The target is a Sel1 repeat family protein from Bacteroidales.

Target sequence: MKLADCYKRGIGCKADYSKAMEEYLHMAERTGRYWERYVDSIGTALYEIGNMYMNGLGVGIDLKKAHHYFKLAVKKGNLDAENALNNKKFRDFKI

Starting minibinder sequence: PPTPEEALARVERIEEDFAARPDESGPETIDERFDSVGSAYEDLMDVLQRLGPGEEGQRVLDAAERIERVFPRISSLQ

Structure prediction before any mutation:
Amino acid sequence: MKLADCYKRGIGCKADYSKAMEEYLHMAERTGRYWERYVDSIGTALYEIGNMYMNGLGVGIDLKKAHHYFKLAVKKGNLDAENALNNKKFRDFKI
Amino acid sequence: PPTPEEALARVERIEEDFAARPDESGPETIDERFDSVGSAYEDLMDVLQRLGPGEEGQRVLDAAERIERVFPRISSLQ
């Protein structure tokens, strides 16, 4: 479990989607050899960002951004993002 | 599993260490410092799951935010 998940779910705090988004973005931007062991966590953060844009959690709905972040999560091997891209909402976006 | 006080004290020691030697001037390798910070972060997450909402939970969250700021410094030292 990561700090972003705590803010999203309200663990130890009141739920705060804006802080969750901020922390997911921080994790998603991690690069370099020290972060290679965290590729699964980075992929999950990218998936969660896409999910938040798709559902309007802490941000306005933006399917273009949702699609973008889901594709990035797929590049990190995230299977939930792969399933999310099969949603009919993305049929015109070309995968 | 660590107590909340043990996890918070570990973060304080990490912060004091980085205040005293913000660059890689100590005996640990960069990899060891990164692993230690990561381990302290996981301790905070484990503690937070047991605490729930409240003042003690907020102190643990605040410590987690502080230690997140240490990670960029460690990854930039290579």
């Amino acid at each position: 479990m990561k700090l972003a998940d705590c803010y999203k779910r309200g663990i130890g705090c009141k739920a705060d989607y804006s802080k969750a988004m901020e922390e997911y973005l921080h994790m998603a931007e991690r690069t370099g050899r020290y972060w290679e062991r965290y590729v699964d966590s980075i992929g999950t953060a990218l998936y969660e960002i896409g999910n938040m844009y798709m559902n309007g959690l802490g941000v306005g709905i933006d399917l273009k951004k949702a699609h973008h972040y889901f594709k990035l999560a797929v590049k990190k091997g995230n299977l939930d993002a792969e399933n999310a891209l099969n949603n009919k909402k993305f049929r015109d976006f070309k995968i | 599993p660590p107590t909340p006080e043990e996890a918070l004290a570990r973060v304080e020691r990490i912060e004091e260490d980085f205040a005293a030697r913000p660059d890689e001037s100590g005996p640990e390798t960069i990899d060891e410092r990164f692993d230690s910070v990561g381990s302290a972060y996981e301790d905070l997450m484990d503690v937070l799951q047991r605490l729930g909402p409240g003042e003690e939970g907020q102190r643990v969250l605040d410590a987690a935010e502080r230690i997140e700021r240490v990670f960029p410094r460690i990854s930039s030292l290579q």

All structures and binding changes described here are computational predictions, and none has been checked by experiment.

## Step 1: E65R

Problem: What does reversing a charge on binder helix 3 with E65R do?

Solution: Computed binding is essentially unchanged, so the starting sequence remains the working design. Glu65 hydrogen-bonds to target Tyr7 and forms a salt bridge with Lys19, but sits near the like-charged Glu23. Arginine instead pairs with target Glu22 and Glu23 and touches Leu3, apparently an even trade.

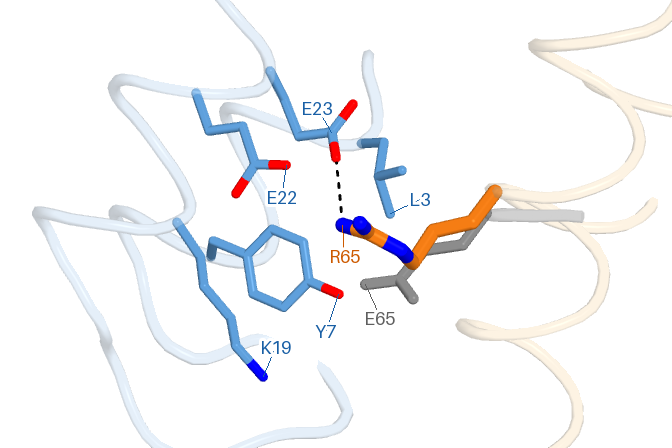
E65R near target Tyr7, Lys19, Glu22 and Glu23, with the old side chain gray, the new one orange and target residues blue. The close-ups each come from a single predicted structure, whose polar contacts are dashed; only those that persist from model to model count as bonds in the text.

## Step 2: Q49Y and L61F

Problem: How do two aromatic substitutions fare, Q49Y on helix 2 and L61F on helix 3?

Solution: The variant is a poorer predicted binder and is set aside. In the working design, Gln49 rests against target Met1, and Leu61 against target Tyr7 and Cys13. The variant cannot be placed reliably on the target. The rings may be too bulky, but neither can be singled out.

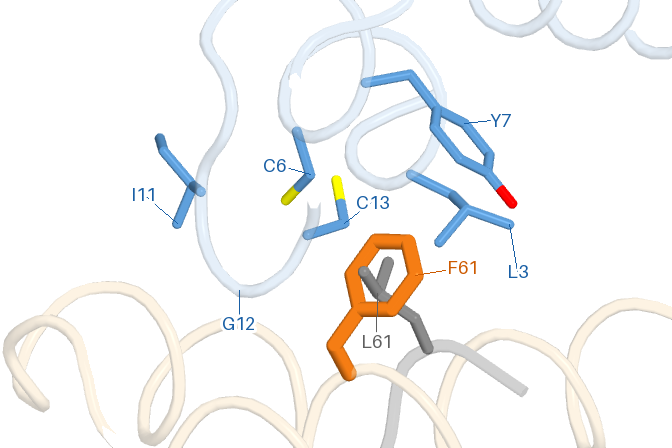
L61F among target Leu3, Cys6, Tyr7 and Cys13.

## Step 3: M45I and A64L

Problem: What comes of branched hydrophobic side chains, with M45I on helix 2 and A64L on helix 3?

Solution: The prediction is about level, and neither is kept. Ile45 retains methionine's contact with target Lys2 and adds Met1, while Leu64 meets target Leu3 as alanine does. Binder Tyr41 shifts its packing from target Leu3 to Lys2, so contact seems to be mostly redistributed.

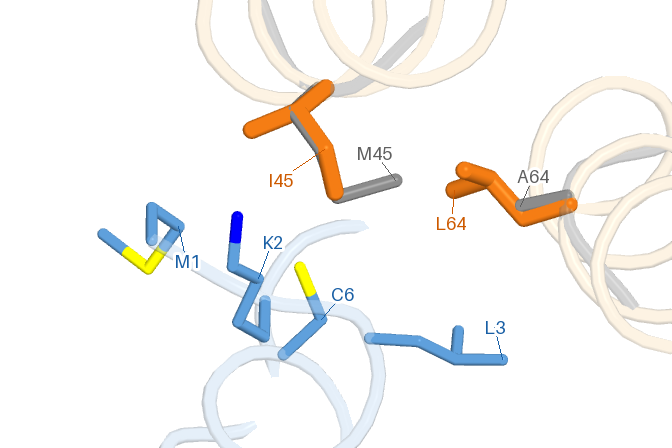
M45I and A64L with target Met1, Lys2, Leu3 and Cys6.

## Step 4: Y41V

Problem: What happens when Y41V replaces a ring on helix 2 with a short branch?

Solution: Computed binding goes down, so Tyr41 stays. The tyrosine lies against target Leu3 and hydrogen-bonds to its backbone. There is no dependable model of the variant complex, but valine's shorter reach and lack of a hydroxyl plausibly explain the drop.

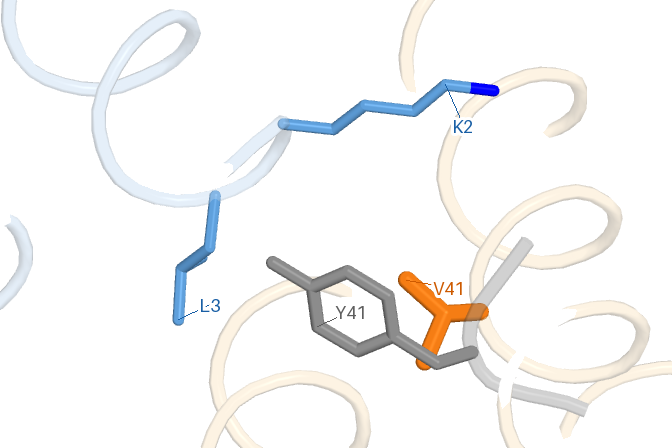
Y41V beside target Lys2 and Leu3.

## Step 5: F34L

Problem: How does the smaller, still hydrophobic side chain of F34L suit helix 2?

Solution: It gives a better predicted binder, which becomes the working design. Binder Phe34 contacts target Tyr34, Trp35, Arg37 and Tyr38, whereas leucine keeps only Tyr34. That tyrosine loses binder Ile30 but gains a hydrogen bond with binder Asp35. Binder Glu65 also settles against target Tyr7, and binder Arg69 pairs with target Glu22. Removing the ring may let the helices seat more comfortably.

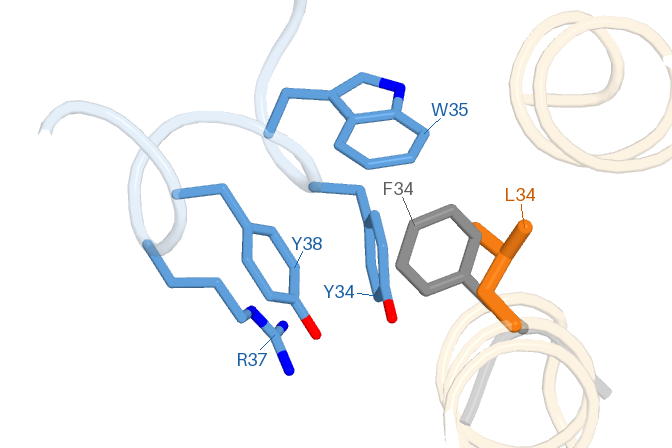
F34L facing target Tyr34, Trp35, Arg37 and Tyr38.

## Step 6: E42W

Problem: What does E42W, a large aromatic in place of an acid on helix 2, bring?

Solution: It comes out behind in the prediction and is dropped. Glu42 only grazes target Lys2, while tryptophan leans on both Met1 and Lys2. The added contact does not explain the result, though losing a negative charge near the lysine might contribute.

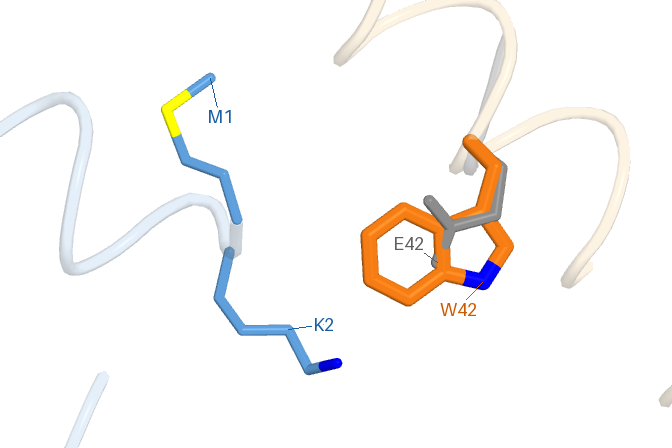
E42W next to target Met1 and Lys2.

## Step 7: F71H and S75A

Problem: What is the effect of F71H and S75A, a turn apart near the end of helix 3?

Solution: Computed binding goes up sharply, and both join the working design. Phe71 contacts target Arg30 and Trp35, whereas histidine nestles among target Tyr34, Trp35 and Tyr38 and hydrogen-bonds to Tyr34. Ser75 scarcely reaches target Trp35, while alanine sits against both that ring and Tyr34.

Binder Glu68 gains a backbone hydrogen bond with target His26, although binder Asp31 and Asp35 lose their polar links to target Arg33, Tyr34 and Arg37. A polar ring and a small nonpolar neighbor seem to suit this aromatic patch, but the credit belongs to the pair.

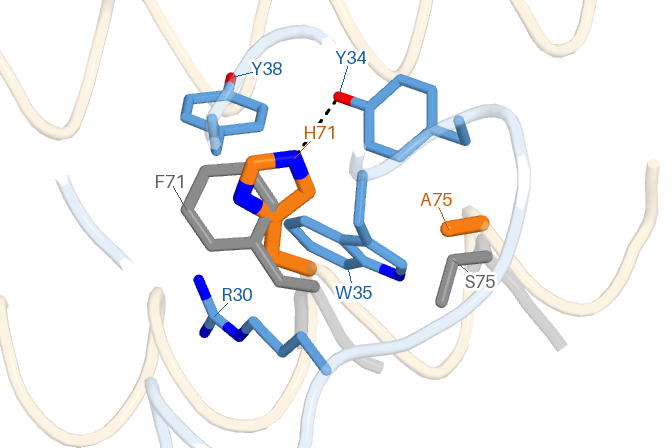
F71H and S75A with target Arg30, Tyr34, Trp35 and Tyr38.

## Step 8: D46T and H71F

Problem: What if D46T on helix 2 accompanies H71F, which restores phenylalanine while Ala75 remains?

Solution: The result is a far poorer predicted binder, and the working design stands. Phe71 still touches target Tyr34 and Trp35, but lacks histidine's hydrogen bond and its contact with Tyr38. Neither residue at binder position 46 engages the target consistently, so losing His71 is the likelier cause, though it is not tested alone.

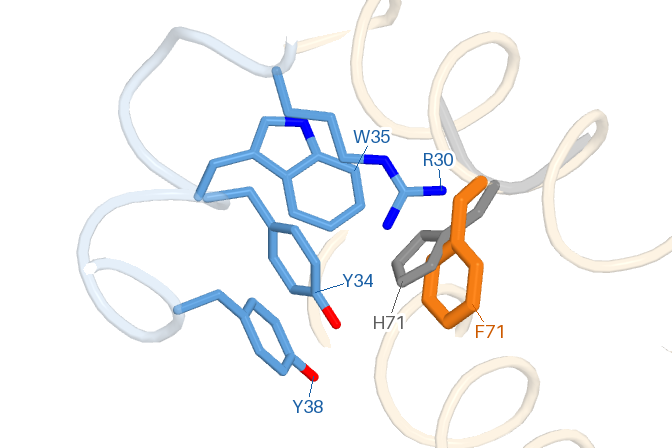
H71F beside target Tyr34, Trp35 and Tyr38.

## Step 9: Y41A and L61F

Problem: How does shrinking one side chain with Y41A combine with enlarging another with L61F?

Solution: Computed binding goes down steeply, and both are discarded. Ala41 loses tyrosine's contacts with target Lys2 and Leu3, including the backbone hydrogen bond. Phe61 keeps leucine's contacts with target Tyr7, Gly12 and Cys13 and adds Leu3 and Cys6, but binder Leu48, Ala64 and Glu65 each lose packing. The missing tyrosine probably hurts, as in step 4, and the new ring may displace its neighbors.

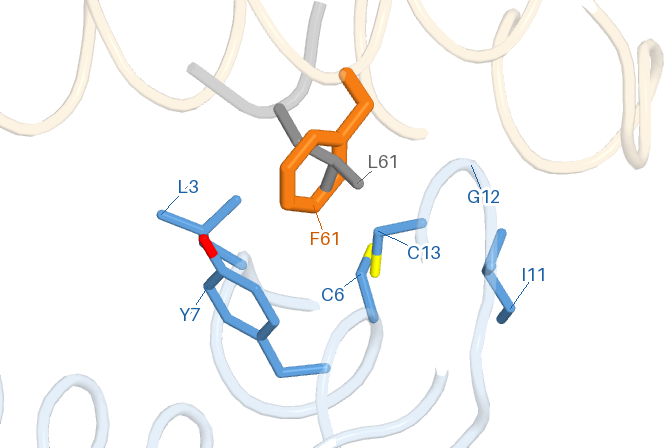
L61F surrounded by target Leu3, Cys6, Tyr7, Gly12 and Cys13.

## Step 10: A64D

Problem: How does the design respond to A64D, a new negative charge on helix 3?

Solution: It comes out far behind in the prediction, so alanine is retained. Ala64 sits against target Leu3, and the variant's placement is uncertain. Since leucine is tolerated here in step 3, the cost probably lies more in burying a charge against a hydrophobic side chain than in size.

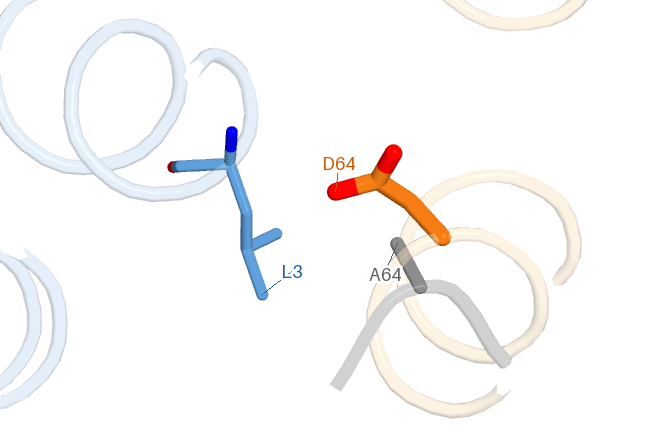
A64D opposite target Leu3.

## Step 11: Q49R and E68Y

Problem: What follows from adding a positive charge with Q49R and removing a negative one with E68Y?

Solution: This is a much poorer predicted binder and is not carried forward. Arg49 touches target Met1, as glutamine does. On helix 3, Tyr68 spreads over target Leu3, His26, Met27 and Arg30, but gives up glutamate's salt bridge to Arg30 and backbone hydrogen bond with His26. Binder Tyr41 and Ala64 also lose packing. The ring's extra surface may be a poor substitute for the charge pair, though Q49R could contribute.

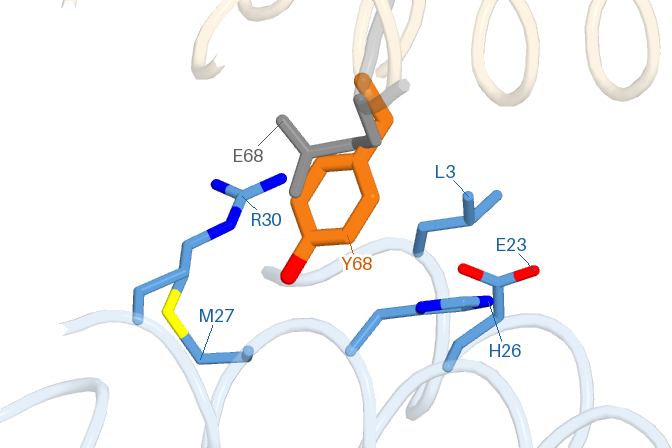
E68Y with target Leu3, His26, Met27 and Arg30.

## Step 12: L48V and Q58E

Problem: Where do L48V on helix 2 and Q58E on helix 3 leave the design?

Solution: It comes out ahead in the prediction, and both enter the working design. Leu48 contacts target Cys6, whereas valine meets Ile11. Binder residue 58 only skims target Gly12 and Cys13 in either form. Binder Leu61 now also reaches target Leu3 and Cys6, while binder Glu65 loses its salt bridge with target Lys19. Valine may leave Leu61 room to settle, but the two substitutions' effects cannot be separated.

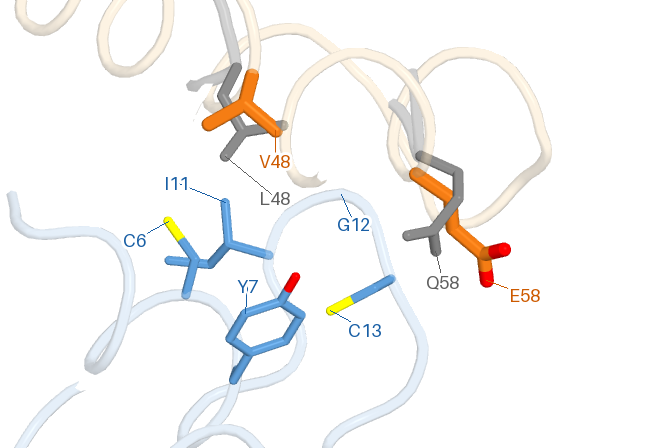
L48V and Q58E near target Cys6, Ile11, Gly12 and Cys13.

## Step 13: G52E and P53V

Problem: What do G52E and P53V do in the loop between helices 2 and 3?

Solution: Computed binding holds roughly steady, and the working design keeps its loop. Before and after, binder residue 52 brushes target Gly12 and binder residue 53 rests on target Cys13. Binder Gly54 gains a backbone-to-backbone hydrogen bond with target Gly12, perhaps offset by binder Pro72 leaving target Trp35.

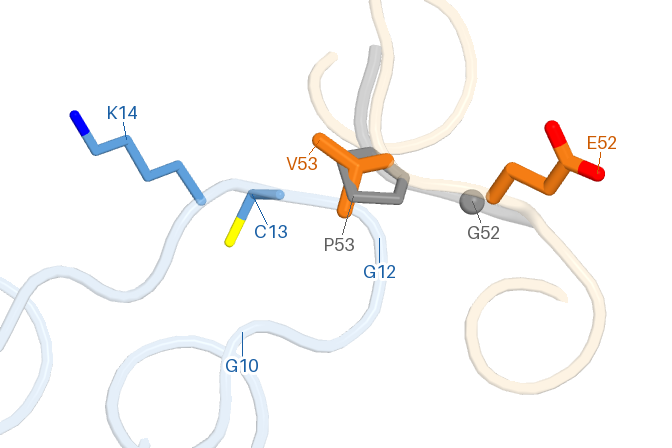
G52E and P53V alongside target Gly12, Cys13 and Lys14.

## Step 14: Q49M and A75E

Problem: How does a hydrophobic Q49M fare together with a charged A75E?

Solution: Computed binding goes down a long way, so neither is adopted. Met49 keeps the contact with target Met1 and adds Ile11. Glu75 hydrogen-bonds to target Trp35 but loses alanine's contact with Tyr34, and binder Glu68 loses its salt bridge and backbone hydrogen bond with target Arg30. A long, charged side chain may unsettle this end of helix 3, although Q49M cannot be cleared.

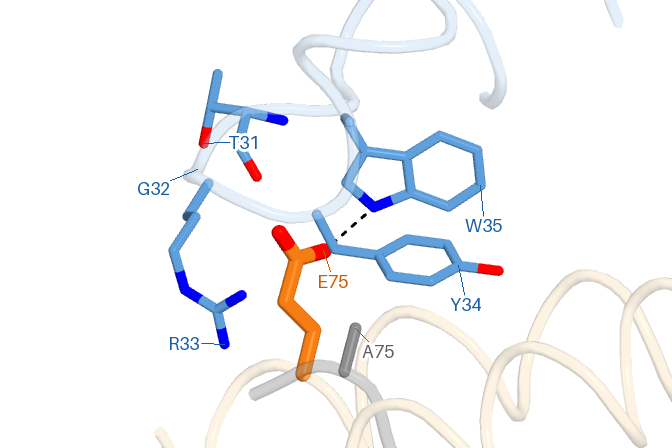
A75E by target Arg33, Tyr34 and Trp35.

## Step 15: L61F and E68K

Problem: What happens on helix 3 when L61F is paired with the charge reversal E68K?

Solution: The pair falls far behind in the prediction and is left out. No trustworthy bound arrangement emerges, so only the working design offers clues. There, Leu61 is enclosed by target Leu3, Cys6, Tyr7, Gly12 and Cys13, and binder Glu68 pairs with target Arg30. Phenylalanine could crowd the first site, and lysine could be repelled at the second.

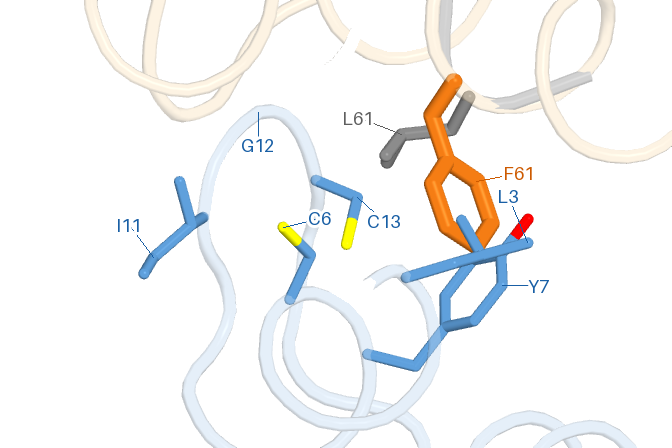
L61F near target Leu3, Cys6, Tyr7 and Cys13, with the variant overlaid on the working design's pose.

## Step 16: P53L and A64W

Problem: How do larger hydrophobic residues fare, with P53L in the loop and A64W on helix 3?

Solution: They make a far poorer predicted binder, leaving the working design unchanged. Binder Pro53 and Ala64 contact target Cys13 and Leu3 respectively, but their replacements cannot be positioned with confidence. Earlier variants tolerate Val53 and Leu64, so an oversized tryptophan is a reasonable, unproven explanation.

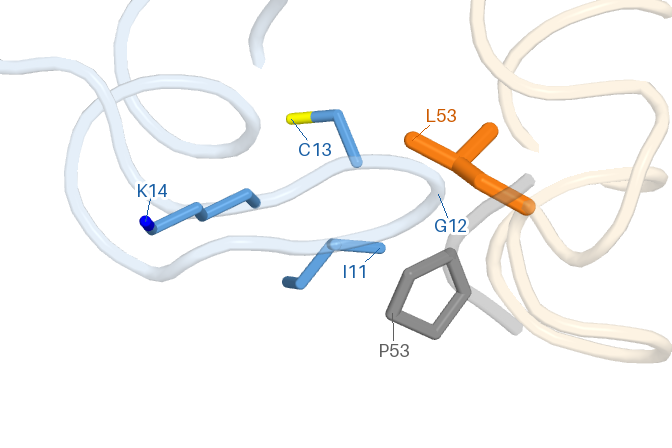
P53L near target Gly12, Cys13 and Lys14, with the variant overlaid on the working design's pose.

## The resulting design

The best design overall is that of step 12. It carries F34L, L48V, Q58E, F71H and S75A, and is a far better predicted binder than the start, with a confidently modelled interface.

Final sequence: PPTPEEALARVERIEEDFAARPDESGPETIDERLDSVGSAYEDLMDVVQRLGPGEEGERVLDAAERIERVHPRIASLQ

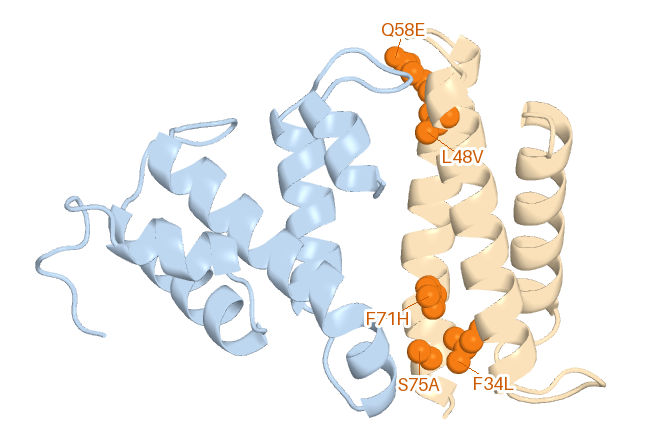
The final complex, with the target pale blue, the binder pale orange and side chains that differ from the start as orange spheres.

## What this target wants

Near the target's N-terminus, the predictions favor tyrosine at binder position 41, where it both covers target Leu3 and hydrogen-bonds to its backbone. Modest hydrophobic side chains complete this patch: binder Met45 and Ala64 against target Leu3, binder Val48 against target Ile11, and binder Leu61 among target Leu3, Cys6, Tyr7 and Cys13.

In the middle, they favor binder Glu68 paired with target Arg30, while binder position 65 accepts either charge. At the aromatic patch of target Tyr34, Trp35 and Tyr38, they favor a binder with a hydrogen-bonding histidine at 71, a small alanine at 75, and leucine over phenylalanine at 34.

The predictions argue against shortening binder Tyr41, or placing aspartate at 64 or tryptophan at 42. Binder Phe61, Trp64, Glu75 and replacements for Gln49 or Glu68 also look risky, though each appears only alongside another substitution. Across these variants, close fit and matched polar partners seem to count for more than added bulk.